# Surface preferences of a HAD-IB family hydrolase, followed through successive replacements in a minibinder

## The site and the starting design

The most distinctive feature of this site was a phenylalanine exposed on a helix of the target, a HAD-IB family hydrolase from Eubacteriales. Every structure described here, and the direction of every change in binding, was computed and has not been confirmed by measurement.

Target sequence: MTLITKKIYVNSGTKNKDKIKDFYINQQQNDDVIISASPRFVLAPICKELGIDNLICSEVDVHSGKYNGKNCHGEEKVVRFRAIYKEDKVDKFYSDSRSDTPMALISAEPFIIKGNTIKPWN

Starting binder, 70 residues: QNLEELKEALIKHIKYLVKNPEEAKGFPYPLNGEDAVTFLLVKGDFTKKYFEIIEKIYKEVFKEVKEENQ

Here is the predicted structure of the unmutated complex.
Amino acid sequence: MTLITKKIYVNSGTKNKDKIKDFYINQQQNDDVIISASPRFVLAPICKELGIDNLICSEVDVHSGKYNGKNCHGEEKVVRFRAIYKEDKVDKFYSDSRSDTPMALISAEPFIIKGNTIKPWN
Amino acid sequence: QNLEELKEALIKHIKYLVKNPEEAKGFPYPLNGEDAVTFLLVKGDFTKKYFEIIEKIYKEVFKEVKEENQ
């Protein structure tokens, strides 16, 4: 199972977007999971456009603005992943934030993303 | 997918986070630090435009809510 987290930031010039786009296309699989602290109401439209069915994220009541449950950040991502996938193996994991180290530690091949480069987590 | 409904939900969520800053860690807007907002790069222009709109709304709402609380 391959995960792409919330921390892929589009701050690059036009030249870099094609490399990032190719990265995602080449790694996307049917069982990919997005796990993010961003609210579901923000991510759901993009996940639908990309054909991503497995979204774990912060649940927010759109009328009150309050979280339903906890902010899906840091160690809470592992809690949420385990509640759904039990002891399933996380194969490849991608994130641009060290706050995701708890998820990286349960992944067989964690990677850190800096700009348009992808390196092993450690 | 109605942009007005999305904006209203963001306003309500950000107002809640300003009142509850301990819950705001990892939120994709820097309410409590230097955390970067990161969105997926996606196929096609729609998704890029969508995240640009989201980032703009975050900045506008955060500024307004912070000024109201000052």
């Amino acid at each position: 199972m391959t995960l792409i987290t919330k921390k892929i930031y589009v701050n690059s010039g036009t030249k870099n977007k094609d490399k990032i786009k190719d990265f995602y296309i080449n790694q996307q699989q049917n069982d990919d999971v997005i796990i993010s602290a961003s609210p579901r109401f923000v991510l759901a439209p993009i996940c639908k456009e990309l054909g991503i069915d497995n979204l774990i994220c912060s649940e927010v009541d759109v009328h009150s603005g309050k979280y339903n449950g906890k902010n899906c950040h840091g160690e809470e991502k592992v809690v949420r992943f385990r509640a759904i996938y039990k002891e399933d193996k996380v194969d490849k994991f991608y994130s641009d934030s060290r706050s995701d180290t708890p998820m990286a530690l349960i992944s067989a091949e964690p990677f850190i993303i800096k700009g348009n480069t992808i390196k092993p987590w450690n | 997918q109605n942009l007005e409904e999305l904006k209203e939900a963001l306003i309500k969520h950000i107002k809640y986070l300003v009142k509850n800053p301990e819950e705001a860690k990892g939120f994709p807007y820097p309410l409590n630090g230097e955390d970067a907002v990161t969105f997926l790069l996606v196929k096609g222009d729609f998704t890029k435009k969508y995240f640009e709109i989201i980032e703009k709304i975050y900045k506008e709402v955060f500024k307004e809510v912070k000024e109201e609380n000052q």

That phenylalanine, F41, lay beside V42 and close to a loop running from V60 to Y67. In the starting model the binder's first helix covered this region: L6, A9, L10 and H13 all lay against F41, and the side chain of H13 also hydrogen-bonded to the backbone of the target's G65. The binder's second helix faced the strand residues Y9 and D96, while its third helix set F46, Y50 and F51 against the target's P45, I46 and E49. Each trial below was compared with the best design so far, called the baseline.

## Trial 1: T to S at position 38

T38, on the binder's second helix, packed against the target's I8, Y9 and D96 and hydrogen-bonded to D96. Note on this replacement: predicted binding stayed put, and the baseline was kept. S38 made only slight contact with the target's Y9 and V10, and the pose shifted. Serine is smaller than threonine, which may account for the thinner contact; the threonine's contacts were apparently not essential.

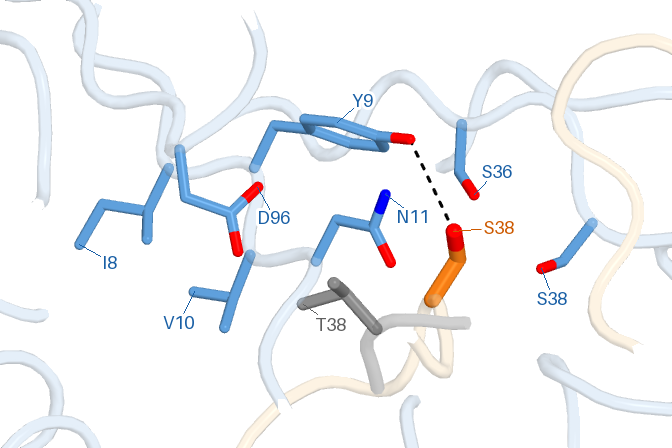
Close-up of T38S near the target's Y9 and D96, with the old side chain in gray, the new one in orange and the target's residues in blue. These views use one predicted model apiece and draw its polar contacts as dashes; the text counts only contacts that most of the models share.

## Trial 2: E to R at position 55

E55, on the third helix, had no lasting contact with the target. Computed for E to R at position 55: unaltered binding to the target, so the baseline stood. R55 found no steady partner either, although the pose moved. Reversing the charge probably mattered little because the side chain remained outside the contact area.

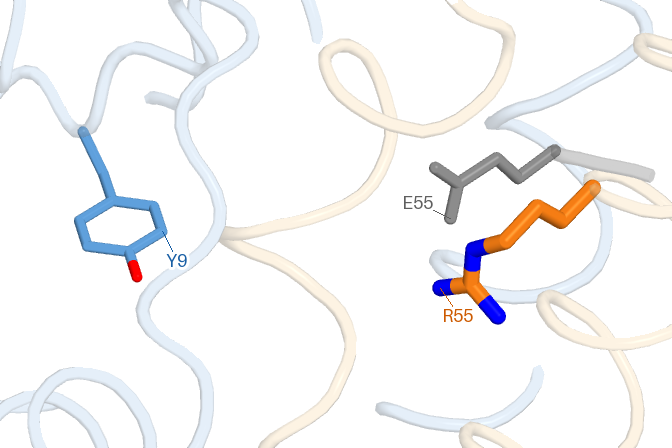
Close-up of E55R, with the target's Y9 drawn.

## Trial 3: T to E at position 38

This trial returned to T38 and its contacts with the target's I8, Y9 and D96, this time with a longer, acidic side chain. When E was put into the binder at position 38, predicted affinity for the target held, and the baseline was unchanged. E38 packed against the target's Y9 and N11 in a shifted pose, while the binder's F51 lost its contact with I46. The glutamate's greater length may have let it reach N11.

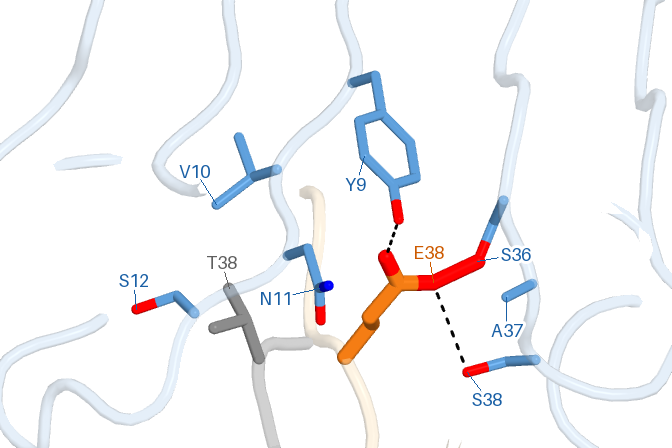
Close-up of T38E near the target's Y9 and N11.

## Trial 4: L to F at position 41 and F to L at position 51

L41, on the second helix, had no steady partner, whereas F51, on the third, packed against the target's I46. The paired change seemed, by prediction, to do nothing, and neither replacement was carried forward. F41 of the binder now packed against the target's I46 and L50, while L51 kept only a trace of contact with I46. The binder's Y16 gained Y67, and T47 lost I46. The new aromatic ring may have made up for the one removed, though the trial could not separate the two effects.

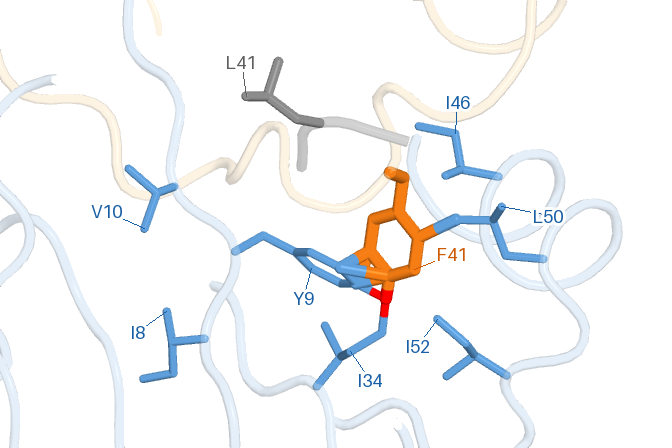
Close-up of L41F near the target's I46 and L50.

## Trial 5: P to G at position 28

P28, in the loop after the first helix, packed against the target's S38. Its replacement by glycine was worth a look, because it was not predicted to move binding to the target; the baseline remained. G28 had no steady contact, as expected of a residue without a side chain. In the shifted pose, the binder's F27 packed against S38, Y16 against Y67 and L41 against L50, and these gains may have offset the loss.

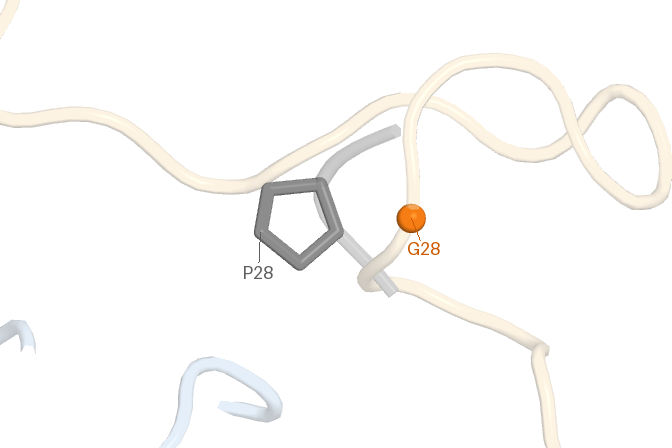
Close-up of P28G, with the old binder laid onto the new pose.

## Trial 6: G to S at position 26

G26, in the same loop, lightly touched the target's A37 and H73. In the variant with S at position 26, the binder's predicted hold on the target was unchanged, and the baseline stayed in place. S26 brushed only H73, the pose shifted, and the backbone hydrogen bond from the binder's K25 to N71 disappeared. The small hydroxyl group appeared to bring no useful new contact.

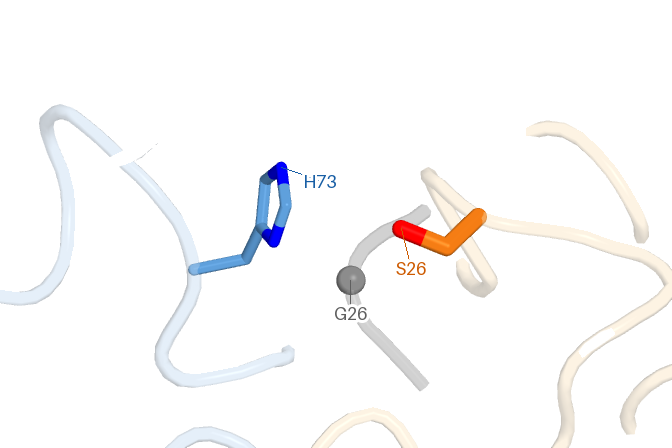
Close-up of G26S beside the target's H73, with the old binder laid onto the new pose.

## Trial 7: Y to E at position 16

Y16, on the first helix, packed against the target's G65 and K66. Note on Y to E at position 16: binding was predicted to stay where it was, leaving the baseline as before. E16 rested on the same two residues in a shifted pose. Attraction between the acidic side chain and the basic K66 may have compensated for the lost aromatic ring.

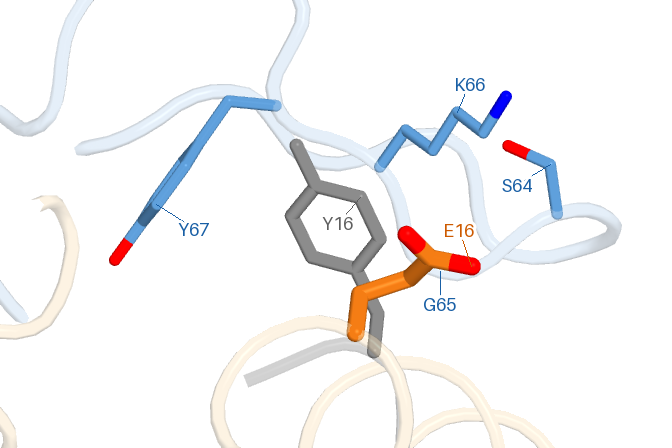
Close-up of Y16E near the target's G65 and K66.

## Trial 8: V to L at position 18 and T to D at position 38

V18, on the first helix, had no steady contact; T38 still held the target's I8, Y9 and D96. Computed for the pair: unaltered binding to the target, and neither replacement was retained. L18 also lacked a partner, and D38 made only faint contact with the target's K7 and L43. Once more the hydrogen bond to D96 vanished at no predicted cost, which suggests that it contributed little.

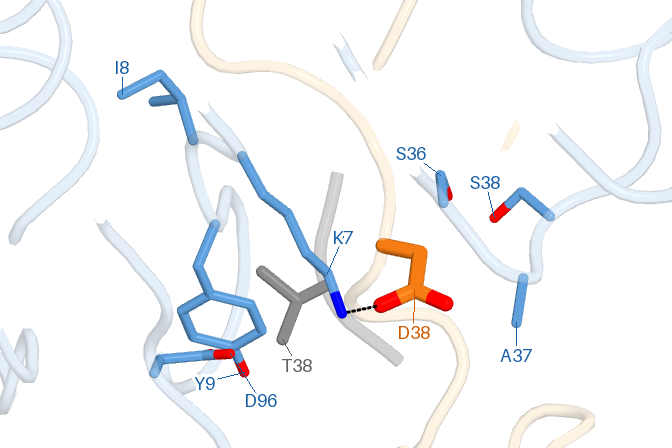
Close-up of T38D near the target's K7, Y9 and D96.

## Trial 9: A to D at position 36

A36, at the second helix, made no steady contact with the target. When D was placed there, predicted affinity for the target held, and the baseline was not replaced. D36 was likewise without a partner. The pose shifted, and the binder's L41 came to pack against the target's K21. The added charge was probably tolerated because it did not have to be buried against the target.

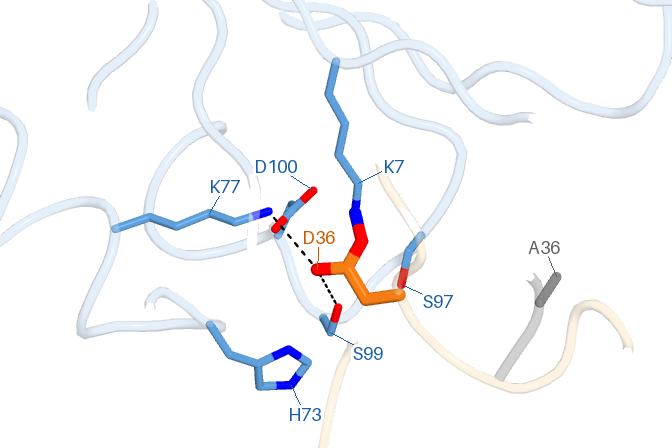
Close-up of A36D, with the target's K7, H73 and K77 among the residues drawn and the old binder laid onto the new pose.

## Trial 10: L to D at position 41

In the baseline, L41 had no lasting contact. The change to D at this position seemed, in the model, to do nothing, and the leucine was kept. D41 had no steady partner either, although the pose shifted. Swapping a greasy side chain for a charged one may have cost little because neither was held against the target.

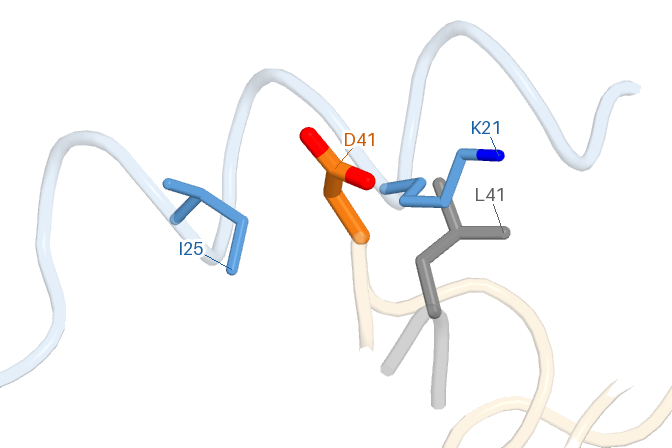
Close-up of L41D near the target's K21 and I25, with the old binder laid onto the new pose.

## Trial 11: T to V at position 38 and K to R at position 43

T38 made its usual contacts with the target's I8, Y9 and D96, while K43, in the loop before the third helix, packed against L50. The pair was worth a look, because it was not predicted to shift binding to the target; the baseline stood. V38 lost all steady contact, R43 stayed on L50, and the binder's Y50 left P45 as the pose moved. Arginine is long and basic like lysine, which may explain why the L50 contact survived.

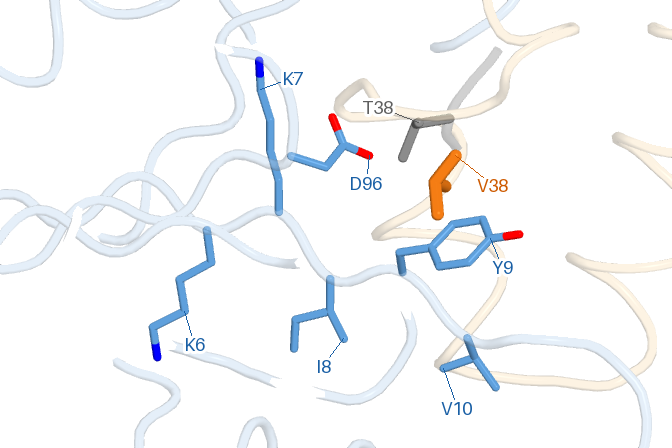
Close-up of T38V near the target's I8, Y9 and D96.

## Trial 12: A to W at position 9 and H to S at position 13

Both residues sat on the first helix at the heart of the site. A9 packed against the target's F41 and V62; H13 packed against F41, V60 and Y67 and hydrogen-bonded through its side chain to the backbone of G65. In this double variant, the binder's predicted hold on the target was far weaker, and the baseline was kept. The model gave no reliable placement for the variant, so its new contacts could not be read. Tryptophan may have been too bulky, or serine too small to replace histidine; the trial could not tell which.

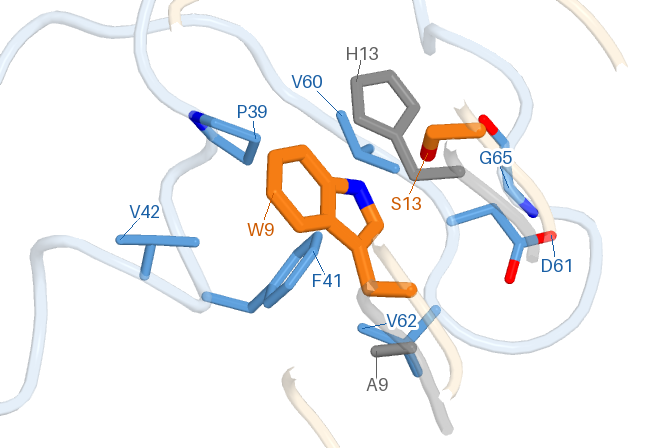
Close-up of A9W and H13S near the target's F41, V60 and V62, with the variant laid onto the earlier design's pose.

## Trial 13: L to Y at position 40

L40, on the second helix, grazed the target's I8, I34, L50 and I52. Note on L to Y at position 40: predicted binding stayed level, and the baseline did not change. Y40 packed against the target's K17 in a shifted pose. The binder's D35 gained a hydrogen bond to S36 and contact with S38, F39 gained L43, and T47 lost I46. These gains and losses may have roughly cancelled.

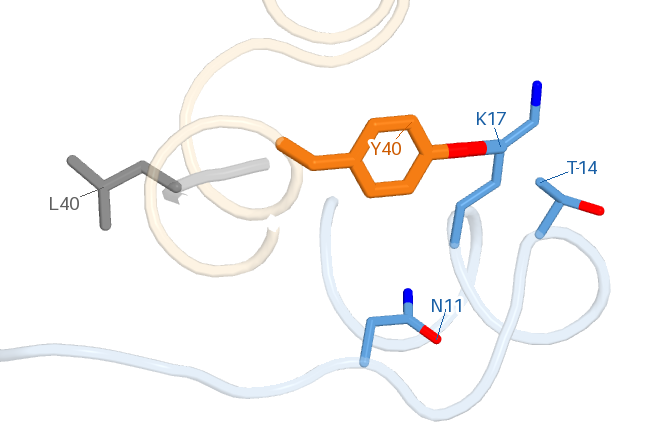
Close-up of L40Y near the target's K17, with the old binder laid onto the new pose.

## Trial 14: L to A at position 10

L10, on the first helix, packed directly against the target's F41. Computed for L to A at position 10: much tighter binding to the target. The variant became the new baseline, and A10 was carried forward. A10 still packed against F41. Elsewhere, the binder's P28 gained A37, F39 gained Y24 and V42 gained K21, while E23 lost its backbone hydrogen bond to N71. The smaller side chain may have relieved crowding beside the phenylalanine.

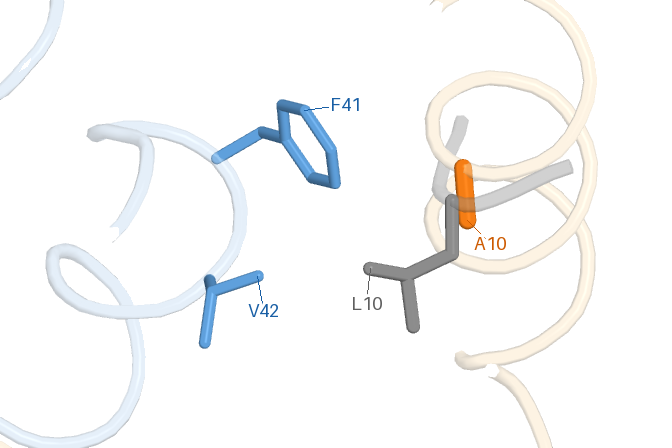
Close-up of L10A near the target's F41 and V42.

## Trial 15: T to D at position 38 and V to G at position 42

In the new baseline, T38 packed only against the target's Y9, and V42, in the loop after the second helix, packed against K21. When D and G were put into the binder at these positions, predicted affinity for the target rose. Both were carried forward with A10 as the baseline. Neither D38 nor G42 had a steady partner, and the binder's F39 lost Y24 as the pose shifted. The contacts did not explain the gain, and the trial could not divide it between the two replacements.

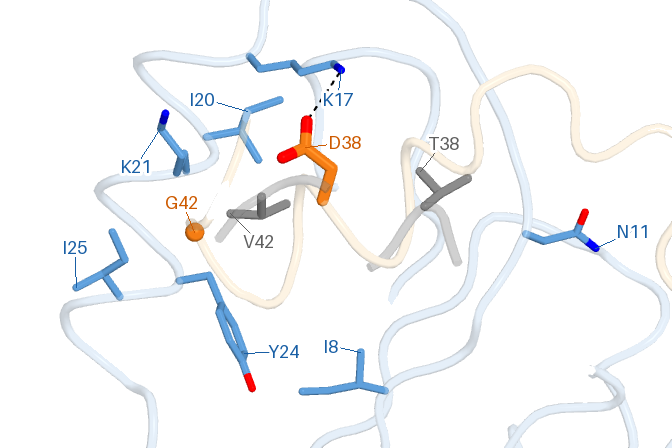
Close-up of V42G and T38D near the target's I8, K17 and K21.

## Trial 16: F to Y at position 39

F39, on the second helix, packed against the target's I113 and I118 in the current baseline. The change to Y seemed, by prediction, to hurt badly, so F39 was retained. Y39 kept I113 but exchanged I118 for K17, and the binder's L41 gained Y24. The added hydroxyl group was probably a poor match for the greasy isoleucine surface.

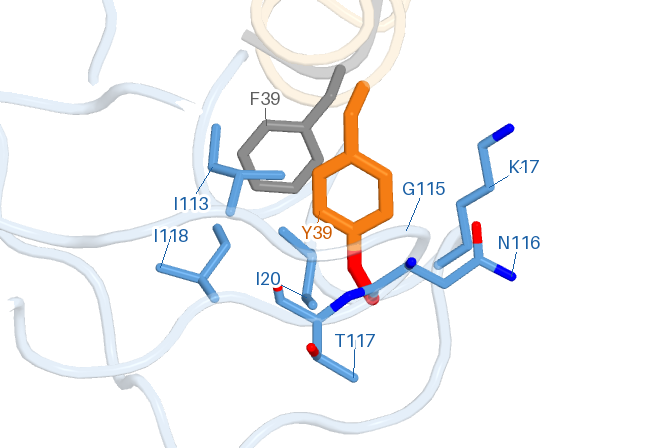
Close-up of F39Y near the target's K17, I113 and I118.

## Trial 17: P to Q at position 30

P30, in the loop between the first two helices, had no steady contact with the target. Its replacement by glutamine was worth a look, because it was predicted to impair binding to the target; the baseline was kept. Q30 formed a backbone-to-backbone hydrogen bond with the target's M1, and the pose shifted. Losing proline's rigidity may have unsettled the loop, outweighing the new bond.

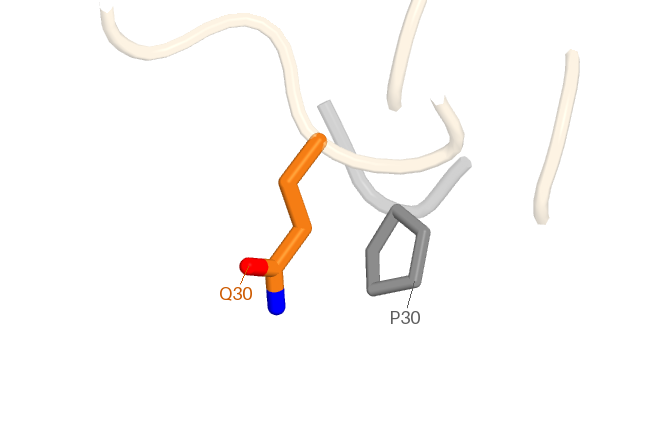
Close-up of P30Q in the binder's loop.

## Trial 18: G to E at position 26 and I to F at position 54

G26 lightly touched the target's A37, N71 and H73, and I54, on the third helix, packed against V42. In this variant, the binder's predicted hold on the target was far weaker, and neither replacement was kept. E26 hydrogen-bonded to the target's H73 and S99, F54 stayed on V42, and the backbone bonds to N71 passed from the binder's K25 to E23 and A24. The added contacts did not explain the loss, nor could it be assigned to either replacement.

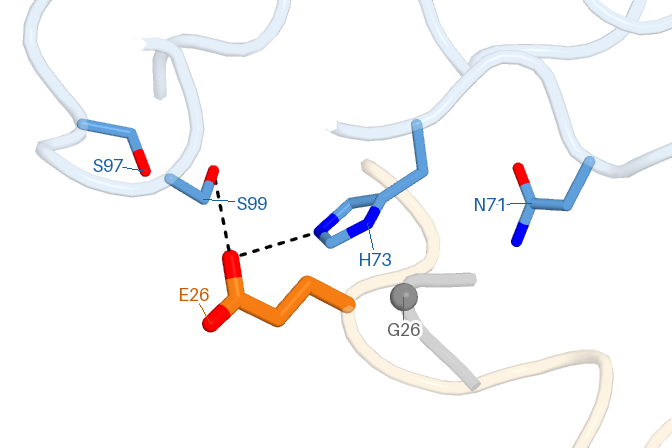
Close-up of G26E near the target's N71, H73 and S99.

## Trial 19: P to Q at position 30 and G to S at position 44

P30 and G44, the latter at the start of the third helix, both lacked steady partners on the target. Note on this pair: binding was predicted to go down sharply, and the baseline was retained. Q30 and S44 also made no steady contact, while the neighboring K43 lost L50. A less rigid loop may again have contributed, but the share due to S44 remained unknown.

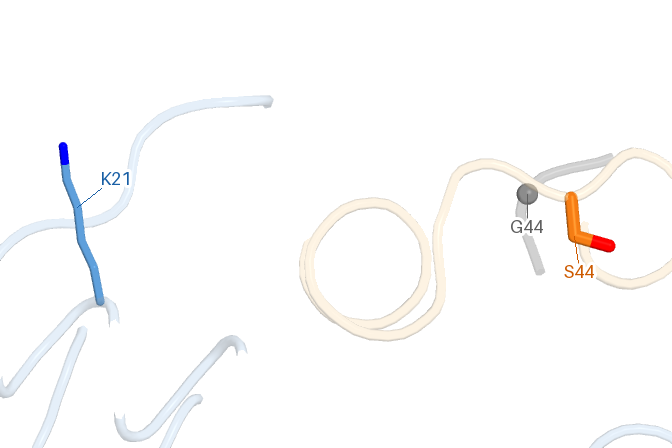
Close-up of G44S, with the target's K21 drawn.

## The best design and what this target wants

The best design by prediction carried A10, D38 and G42, and its expected binding was far stronger than that of the starting design.

Final binder sequence: QNLEELKEAAIKHIKYLVKNPEEAKGFPYPLNGEDAVDFLLGKGDFTKKYFEIIEKIYKEVFKEVKEENQ

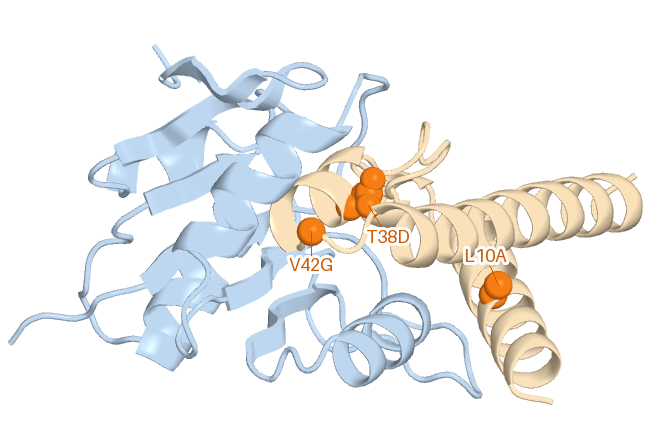
The whole final complex, with the target in pale blue, the binder in pale orange and the side chains that differ from the start shown as orange spheres.

The predictions favored a first helix that lay closely on the target's F41 without crowding it. Alanine did better than leucine at position 10. A9 and H13 were best left together, since replacing both was costly, although the separate roles were not resolved. In the final model, H13 still reached the backbone of G65, and K12 that of H63.

On the second helix, position 39 called for a purely greasy aromatic side chain against I113 and I118; even one added hydroxyl group was heavily penalized. Position 38 was permissive: serine and glutamate alone, and aspartate and valine in pairs, left predicted binding level in the original setting. Aspartate there may have helped later, but only alongside glycine at position 42. Position 41 accepted aspartate, and phenylalanine when paired with a change at position 51.

The third helix supplied F46, Y50, F51 and I54 to the greasy patch around V42, L43, P45 and I46, with Y50 also hydrogen-bonding to the backbone of V42. Most of these residues were not tested alone, so their importance rests on the modelled contacts. In the connecting loop, proline was favored at position 30. At position 26 serine was tolerated, but glutamate came with a large loss when I54 was also changed. The broader lesson was to fit small and greasy side chains closely to the target's greasy surfaces, and not to assume that an extra contact or hydrogen bond would improve binding.